Scientist: What surface does this 69-residue minibinder cover on peptide deformylase from the Parcubacteria group?

The target sequence is: MLPLIITPNEILRAVAKPAILPPTEEEIKLAQGLIEAMKHYHGIGLAAPQVNVSTRLIVVATAGEPTVYFNPEISKNSWRKIEMEEGCLSIPGVFGLVKRPARVLAKYFNLSGQEKEEWLDGMVARIYQHEVDHLNGILFTDKATKLISGQELLAQYGLG

The starting binder is: MRKEVEKILKLPLSKKEKREKIGKIFKEFLEKNSLEDYTEEEKKEARKQQNKLIDFVVEHDANPGAFIQ

A model of the two together, with the target as the first chain:
Amino acid sequence: MLPLIITPNEILRAVAKPAILPPTEEEIKLAQGLIEAMKHYHGIGLAAPQVNVSTRLIVVATAGEPTVYFNPEISKNSWRKIEMEEGCLSIPGVFGLVKRPARVLAKYFNLSGQEKEEWLDGMVARIYQHEVDHLNGILFTDKATKLISGQELLAQYGLG
Amino acid sequence: MRKEVEKILKLPLSKKEKREKIGKIFKEFLEKNSLEDYTEEEKKEARKQQNKLIDFVVEHDANPGAFIQ
């Protein structure tokens, strides 16, 4: 089981390095390890920096096998924004409201190294944006308009 | 939404029953916040994406708030 990184940790603030394409055997094993960690910690998304690997790789929950995104990008987003409650496995006990685009055009490479481009909506779009932020050293607490709970924990996490 | 889903996941219900209750919450969220100005094709794809997430949440006892809510 890959270890979960809890803030503060510099890797969560680093800009992750591009994954090698087509994905190497090592990167495929990392993707499988991320999926296992996400299930183990009962999450619905996970980014490689959260397991101490500075690589542009995220996974998002779906039925069957979670979707793996290598070098994920957001090439377009809707002008309509939605405010939603977010939390983070790497910031235990803190939840806040974050306003983000309702839809995003995701551009990424899959496990086979194929380039994909697709519109994401709803919760999937929200998860994708949250995980892509991790690859750029951005935590949801940076974007929160209001914390719902856990304000007292921010100091120990180096966030407040 | 987070607290509502957490509550349902803890109930002594079948996976089918949990899927129905959680699906209603997610459907209402998507209809209210995302689908208003969508084409029919966009609505179909959004519902498909959401259904896959709901299935994962129920199957793996995943907590929407453990990472984003």
């Amino acid at each position: 089981m890959l270890p979960l990184i809890i803030t503060p940790n510099e890797i969560l603030r680093a800009v992750a390095k591009p994954a090698i394409l087509p994905p190497t055997e090592e990167e495929i094993k990392l993707a499988q390890g991320l999926i296992e960690a996400m299930k183990h910690y009962h999450g619905i998304g996970l980014a490689a920096p959260q397991v101490n690997v500075s690589t542009r790789l995220i996974v998002v929950a779906t039925a069957g096998e979670p979707t793996v995104y290598f070098n994920p990008e957001i090439s377009k987003n809707s002008w309509r924004k939605i405010e939603m409650e977010e939390g983070c496995l790497s910031i235990p006990g803190v939840f806040g409201l974050v306003k983000r685009p309702a839809r995003v055009l995701a551009k990424y490479f899959n496990l086979s190294g194929q380039e994909k481009e697709e519109w994401l909506d709803g919760m999937v779009a929200r998860i994708y944006q949250h995980e892509v932020d991790h690859l750029n050293g951005i935590l949801f607490t940076d974007k929160a308009t209001k914390l719902i709970s856990g304000q007292e924990l921010l100091a120990q996490y180096g966030l407040g | 939404m987070r607290k509502e889903v957490e509550k349902i996941l803890k109930l002594p219900l079948s996976k089918k029953e949990k899927r129905e209750k959680i699906g209603k919450i997610f459907k209402e969220f998507l209809e209210k916040n995302s689908l208003e100005d969508y084409t029919e094709e966009e609505k179909k794809e959004a519902r498909k994406q959401q259904n896959k997430l709901i299935d994962f949440v129920v199957e793996h006892d995943a907590n929407p708030g453990a990472f984003i809510q």

Colleague: The site spans helices, strands and loops, mixing hydrophobic side chains with charged ones. All structures and binding outcomes here are computed, and none is measured.

Scientist: I only have budget for improvements. Does a candidate with binder mutations Ala66 to Gly, Ile68 to Lys and Gln69 to Phe qualify?

Colleague: It doesn't; predicted binding is about flat. The binder's tail gains flexibility, charge and an aromatic ring, but neither version can be placed reliably on the target.

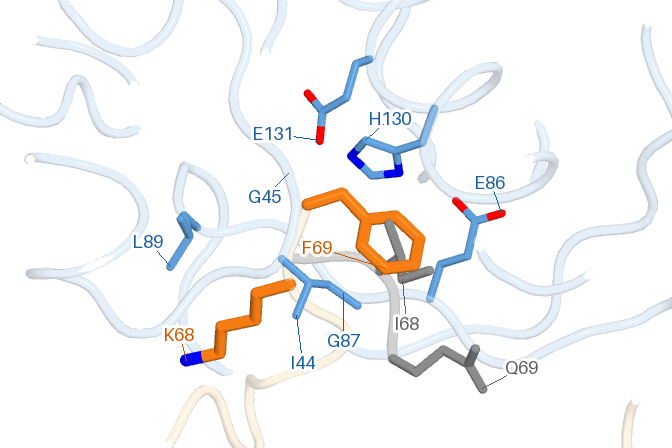
Ile68 to Lys and Gln69 to Phe, old side chains gray and new ones orange, with target Ile44, Leu89 and His130 in blue. Dashes in these pictures mark polar contacts in a single prediction; the text goes by what most predictions agree on, which may be fewer bonds.

Scientist: Do Asn33 to Lys, Glu42 to Gln, Leu53 to Ala and Ala62 to Glu compromise recognition?

Colleague: Yes, predicted recognition suffers. The binder's third helix loses hydrophobic bulk, though without a dependable pose the cause stays open.

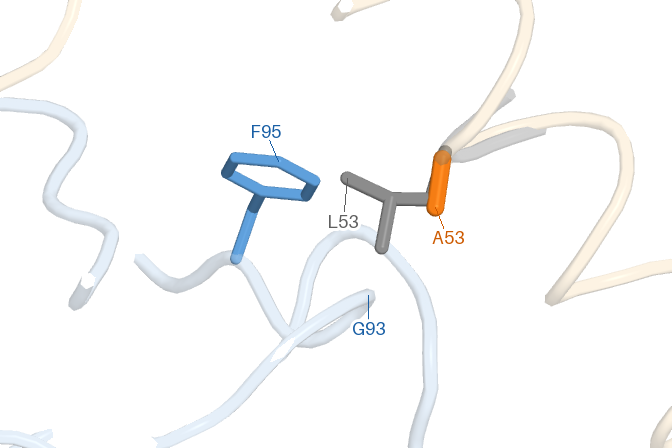
Leu53 to Ala, with target Gly93 and Phe95.

Scientist: Classify the effect on binding of Asp37 to Ser, Asp55 to Ala and Phe56 to Thr.

Colleague: Decreased, in the prediction. Two negative charges and a ring disappear, with no trustworthy contacts to say which matters.

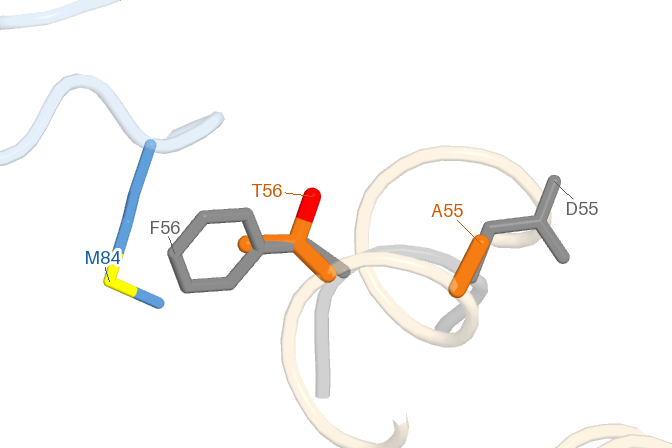
Phe56 to Thr and Asp55 to Ala, with target Met84.

Scientist: Are Arg2 to Phe, Phe56 to Met and Ala62 to Asn worth my budget?

Colleague: No; modelled binding goes down. The binder again loses its Phe56 ring, but the accompanying mutations and uncertain placement prevent assigning blame.

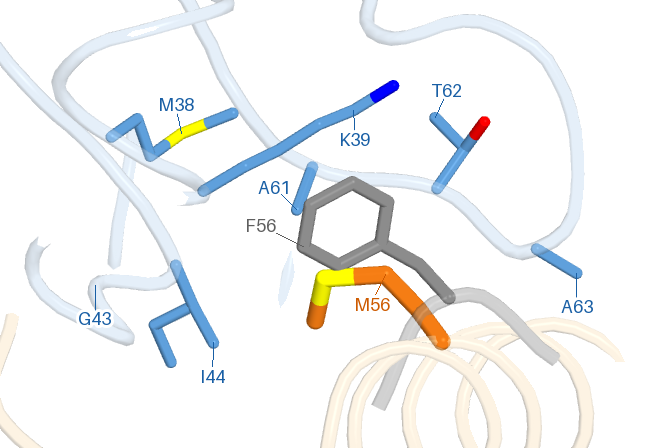
Phe56 to Met, with target Met38, Lys39 and Ala61.

Scientist: Do Asn33 to Gln, Ile68 to Lys and Gln69 to Phe harm recognition?

Colleague: No, predicted recognition is essentially unaffected. A longer loop amide and an altered tail still leave the pose unresolved.

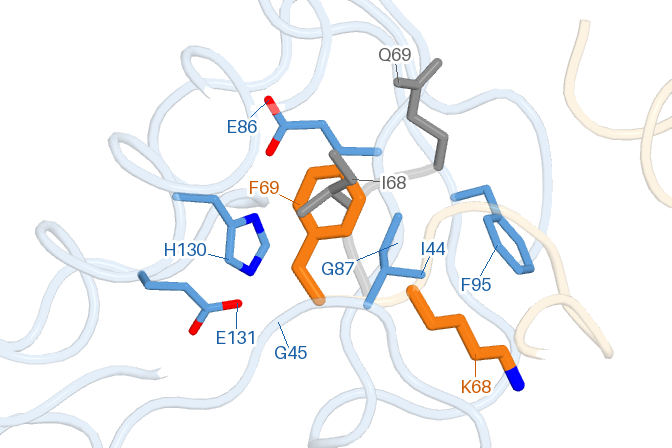
Ile68 to Lys and Gln69 to Phe, with target Ile44, Glu86 and His130.

Scientist: How would you classify Phe26 to Asn, Asp55 to Asn and Phe56 to Met?

Colleague: Computed binding decreases. Removing rings from two binder helices may cost packing, though no reliable pose supports that. The start remains the best design so far.

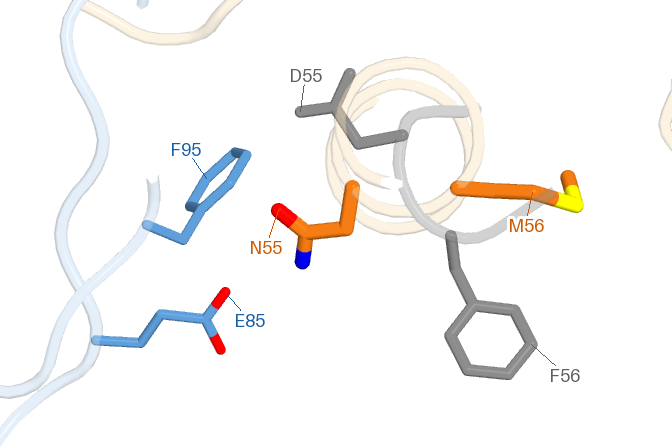
Phe56 to Met and Asp55 to Asn, with target Glu85 and Phe95.

Scientist: Does Asn63 to Tyr, with Ala66 to Gly, Ile68 to Lys and Gln69 to Phe, qualify?

Colleague: It qualifies; predicted binding goes up, and all four carry forward. In a now credible pose, binder Phe69 nestles against target Ile44, Glu86, Arg126, Ile127 and His130. Binder Lys68 rests on target Leu89, and the tail forms backbone hydrogen bonds with target Ile44 and Gly87. The tail mutations alone change little, so Tyr63 makes the difference in this background, although its faint contact with target His42 doesn't explain why.

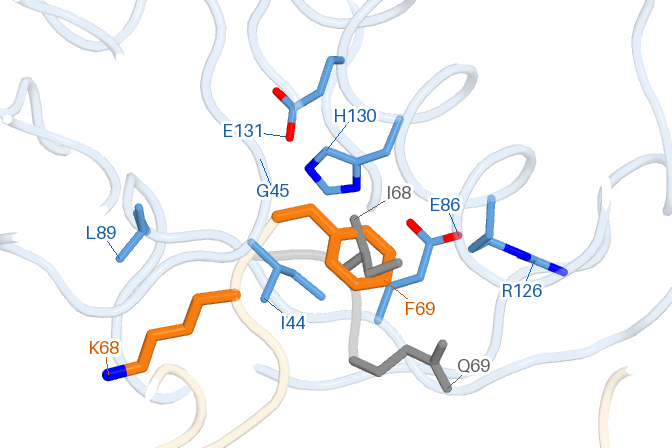
Gln69 to Phe and Ile68 to Lys, with target Ile44, Leu89 and His130.

Scientist: Do Asp37 to Pro, Phe67 to Val and Phe69 to Tyr compromise recognition?

Colleague: Yes, severely in the prediction, and the pose becomes uncertain. Binder Phe67 otherwise lies against target Ile44, Met84 and Met123. Valine may be too small for that greasy patch, and Tyr69's hydroxyl may fit poorly near target Ile127.

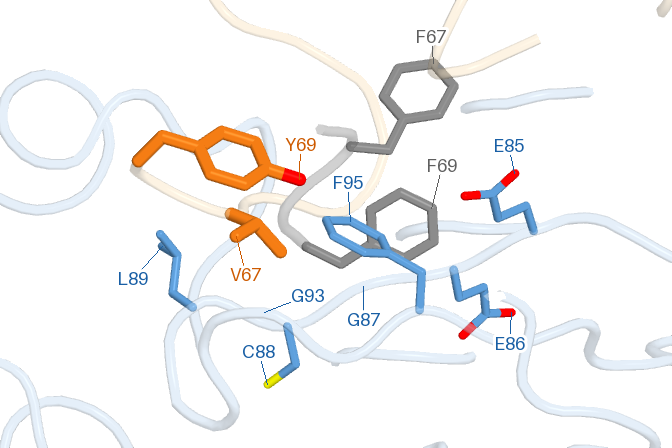
Phe69 to Tyr and Phe67 to Val, with target Glu86, Gly87 and Leu89.

Scientist: Classify Asn33 to Gln, Arg47 to Tyr and Lys52 to Glu.

Colleague: Predicted binding is greatly increased, and all three are kept. Binder residue 33 moves from target Ile82 to Ala102. Residue 52 keeps its contacts at target Thr62 and Ala63, adding packing on the latter, while residue 47 makes no lasting contact either way. Binder Gln49 and Leu53 now reach target Val124, and binder Gln50 trades packing on target Met123 for a hydrogen bond to Asp121's backbone. That suggests the third helix settles differently, with no single mutation earning credit.

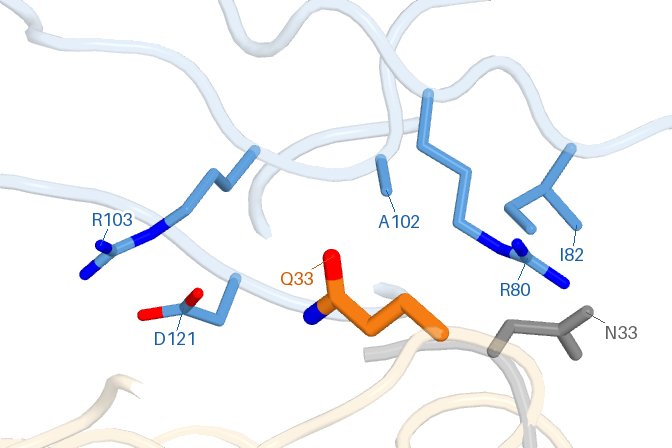
Asn33 to Gln, with target Ile82 and Ala102.

Scientist: Should my budget cover Ser34 to Ala, Glu42 to His and Phe67 to Glu?

Colleague: No; expected binding falls sharply, leaving no clear pose. Binder Ser34 and Glu42 only graze the target, whereas Phe67 sits on target Met84 and Met123. A carboxylate probably suits those methionines poorly.

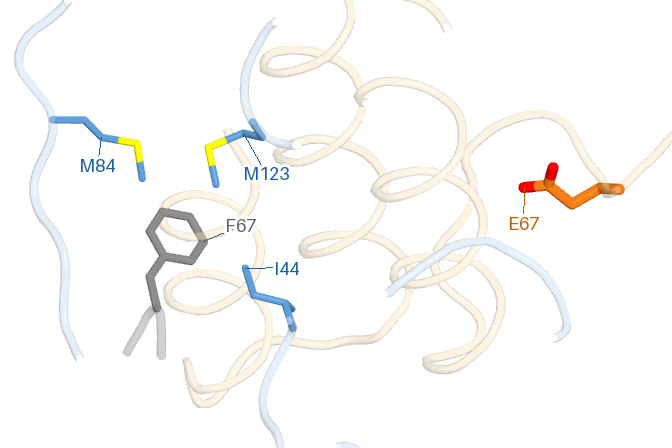
Phe67 to Glu, with target Ile44, Met84 and Met123.

Scientist: Do Met1 to Tyr, Phe29 to Trp, Glu52 to Pro and Phe67 to Tyr impair recognition?

Colleague: Yes, modelled recognition is much poorer. Binder residue 1 loses target Met123, and residue 67 leaves the methionines to skim target Leu89 and Phe95. Binder residues 29 and 30 lose target Ile82 and Asp121, respectively. Pro52 retains the backbone bond to target Ala63 but may strain its helix.

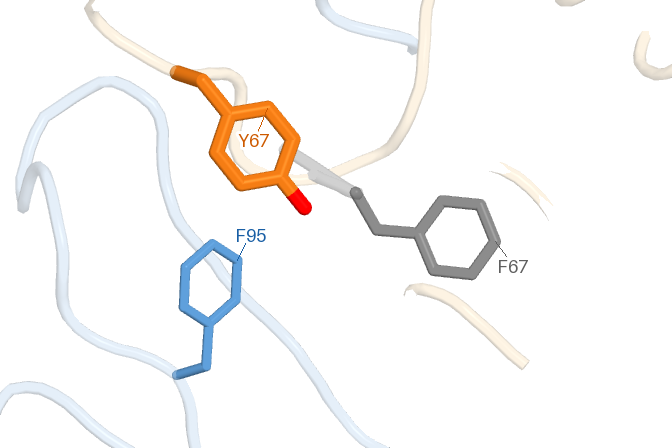
Phe67 to Tyr, with target Phe95.

Scientist: Is binding increased, decreased or unchanged by Arg2 to Phe, Phe26 to Tyr and Leu53 to Phe?

Colleague: Greatly decreased in the prediction, with no settled pose. Phenylalanine cannot replace binder Arg2's salt bridge to target Glu85. It may also overcrowd binder Leu53's place among target Ile44, Ala61, Met123, Val124 and Ile127, while Tyr26 adds polarity to a ring that meets target Met123.

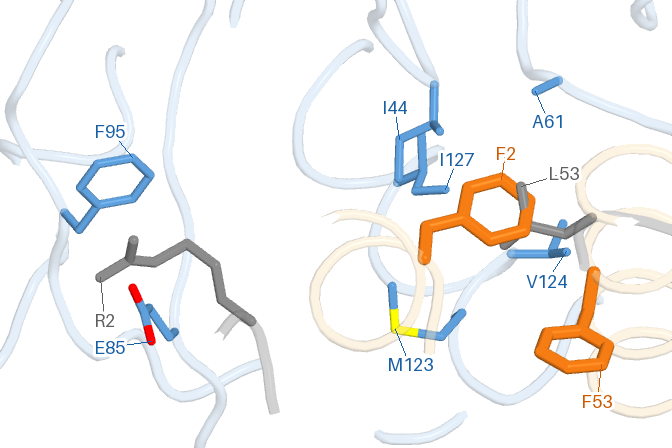
Leu53 to Phe and Arg2 to Phe, with target Ile44, Glu85 and Val124.

Scientist: Do Asp55 to Trp, Tyr63 to Thr and Phe69 to Asn qualify as an improvement?

Colleague: They don't; computed binding drops steeply and placement becomes unreliable. Small, polar asparagine probably cannot reproduce binder Phe69's packing against target Ile44, Ile127 and His130. Losing the previously helpful Tyr63 may contribute.

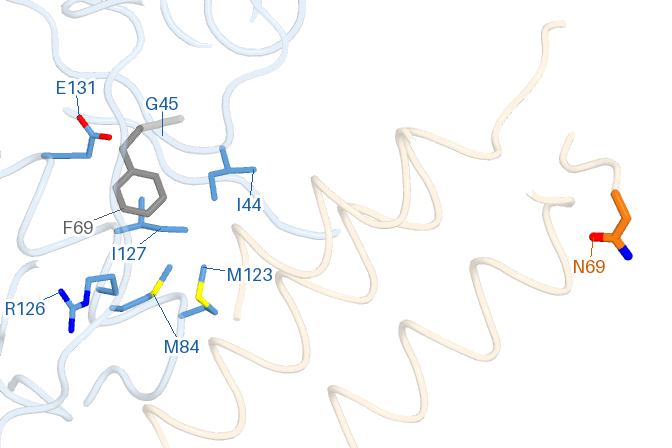
Phe69 to Asn, with target Ile44, Arg126 and Ile127.

Scientist: Is recognition compromised by Leu30 to Phe, Glu52 to His, Tyr63 to Glu and Phe67 to Tyr?

Colleague: Yes, a large loss is predicted. Binder His52 and Glu63 gain hydrogen bonds to the backbone of target Thr62 and His42, and residue 30 shifts from target Asp121 to Gly122. However, binder residue 67 loses target Met84, Phe29 loses target Gly122 and Met123, and Gln33 loses target Ala102. The lost packing seems to outweigh the gains.

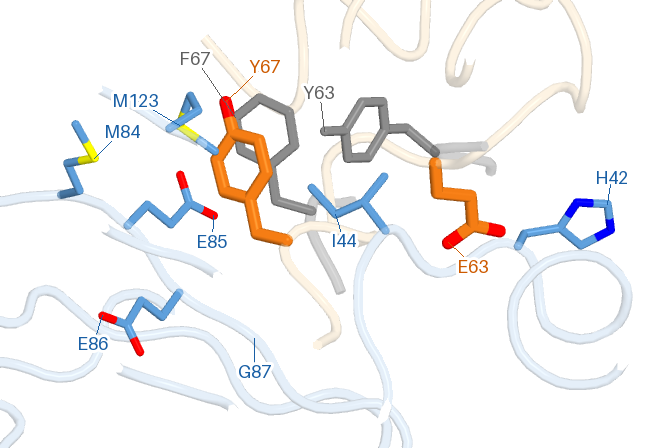
Phe67 to Tyr and Tyr63 to Glu, with target His42, Met84 and Met123.

Scientist: Classify Arg2 to Tyr, Ala46 to Arg and Phe56 to Asn.

Colleague: Modelled binding is much decreased, without a convincing pose. The salt bridge to target Glu85 goes again, and arginine may crowd binder Ala46's spot against target Asp121. Asparagine also offers less surface than binder Phe56 for covering target Met38, Lys39, Ala61 and Thr62.

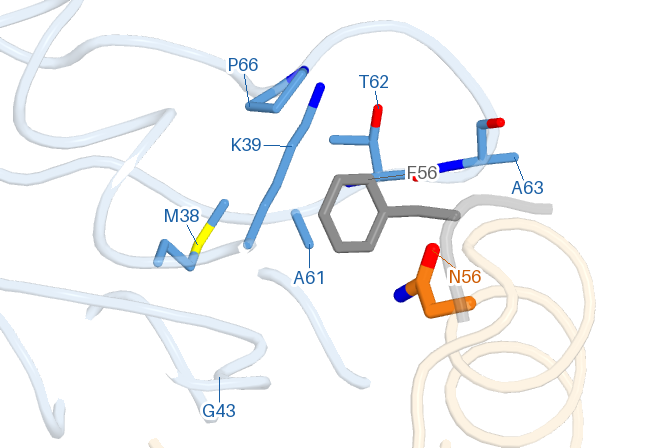
Phe56 to Asn, with target Met38, Lys39 and Thr62.

Scientist: Do Leu11 to Ser, Glu52 to Asn and Phe69 to Ile earn a place in my budget?

Colleague: They do; predicted binding rises, making this the best design so far. Binder Ile69 keeps the packing on target Ile44, Ile127 and His130, adding Glu86 but losing a backbone bond to Leu89. Hydrophobic bulk apparently suffices without a ring. Binder Asn52 preserves Glu52's contacts, residue 11 still has no steady partner, and Phe56 gains target Pro66. The contributions can't be separated.

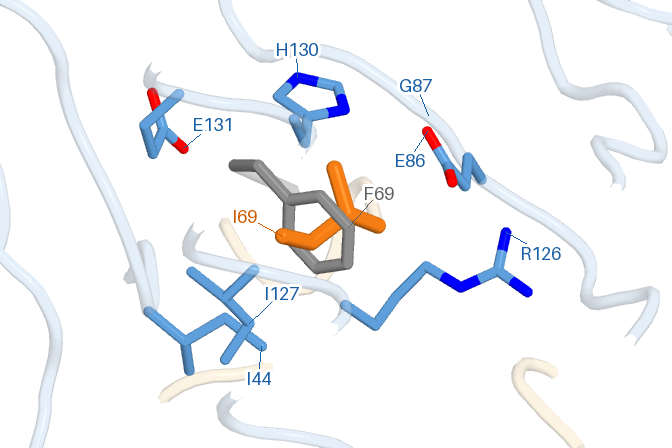
Phe69 to Ile, with target Ile44, Glu86, Ile127 and His130.

Scientist: Do Lys32 to Ser, Gln49 to Lys, Gln50 to His and Gly65 to Tyr compromise recognition?

Colleague: Yes, predicted recognition declines. Binder Tyr65 packs broadly from target Met84 to Gly87, and Lys49 gains a salt bridge to target Glu118. But binder residues 32, 49 and 50 give up hydrogen bonds involving target Arg80, Trp119 and Asp121, and Leu53 loses target Val124. Those contacts may matter more than the new ones.

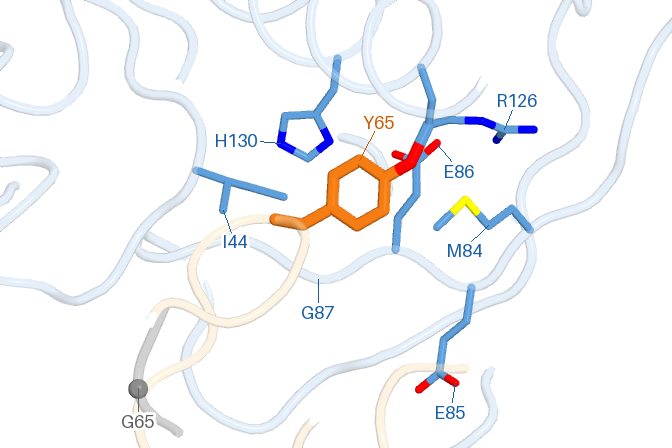
Gly65 to Tyr, with target Met84, Glu86 and Arg126.

Scientist: Which candidate is best overall?

Colleague: The one carrying Ser11, Gln33, Tyr47, Asn52, Tyr63, Gly66, Lys68 and Ile69, predicted to bind far better than the start, with a confidently modelled interface.

Its sequence is: MRKEVEKILKSPLSKKEKREKIGKIFKEFLEKQSLEDYTEEEKKEAYKQQNNLIDFVVEHDAYPGGFKI

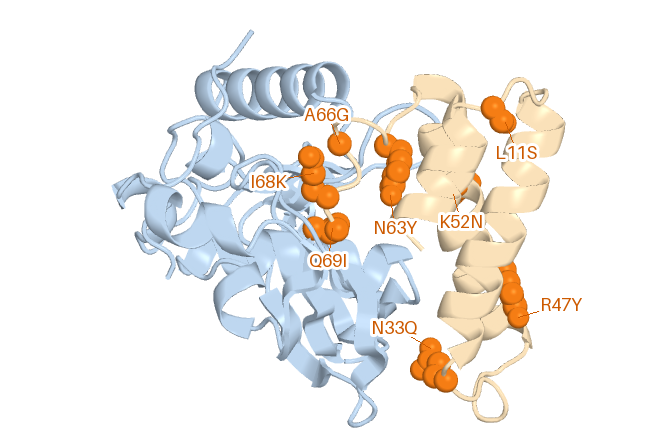
The final complex, target pale blue and binder pale orange, with side chains that differ from the start as orange spheres.

Scientist: What does this target want from a binder?

Colleague: The predictions favor hydrophobic coverage of target Ile44, Met84, Met123, Val124 and Ile127. The binder supplies phenylalanines at 26, 29 and 67, leucine at 53, and isoleucine or phenylalanine at 69, with Phe56 covering the patch around target Met38. Tyr63 helps for unclear reasons.

Around that core, they favor polar partners: binder Arg2 for target Glu85, binder Tyr38 for target Arg103 and Asp121, and binder glutamines 49 and 50 for the target backbone around Asp121.

Because mutations come in groups, the cautions are inferences: avoid small or polar replacements at binder positions 56, 67 and 69, even tyrosine at the latter two, and avoid resizing Leu53, removing Arg2's charge, or trading established hydrogen bonds for extra bulk.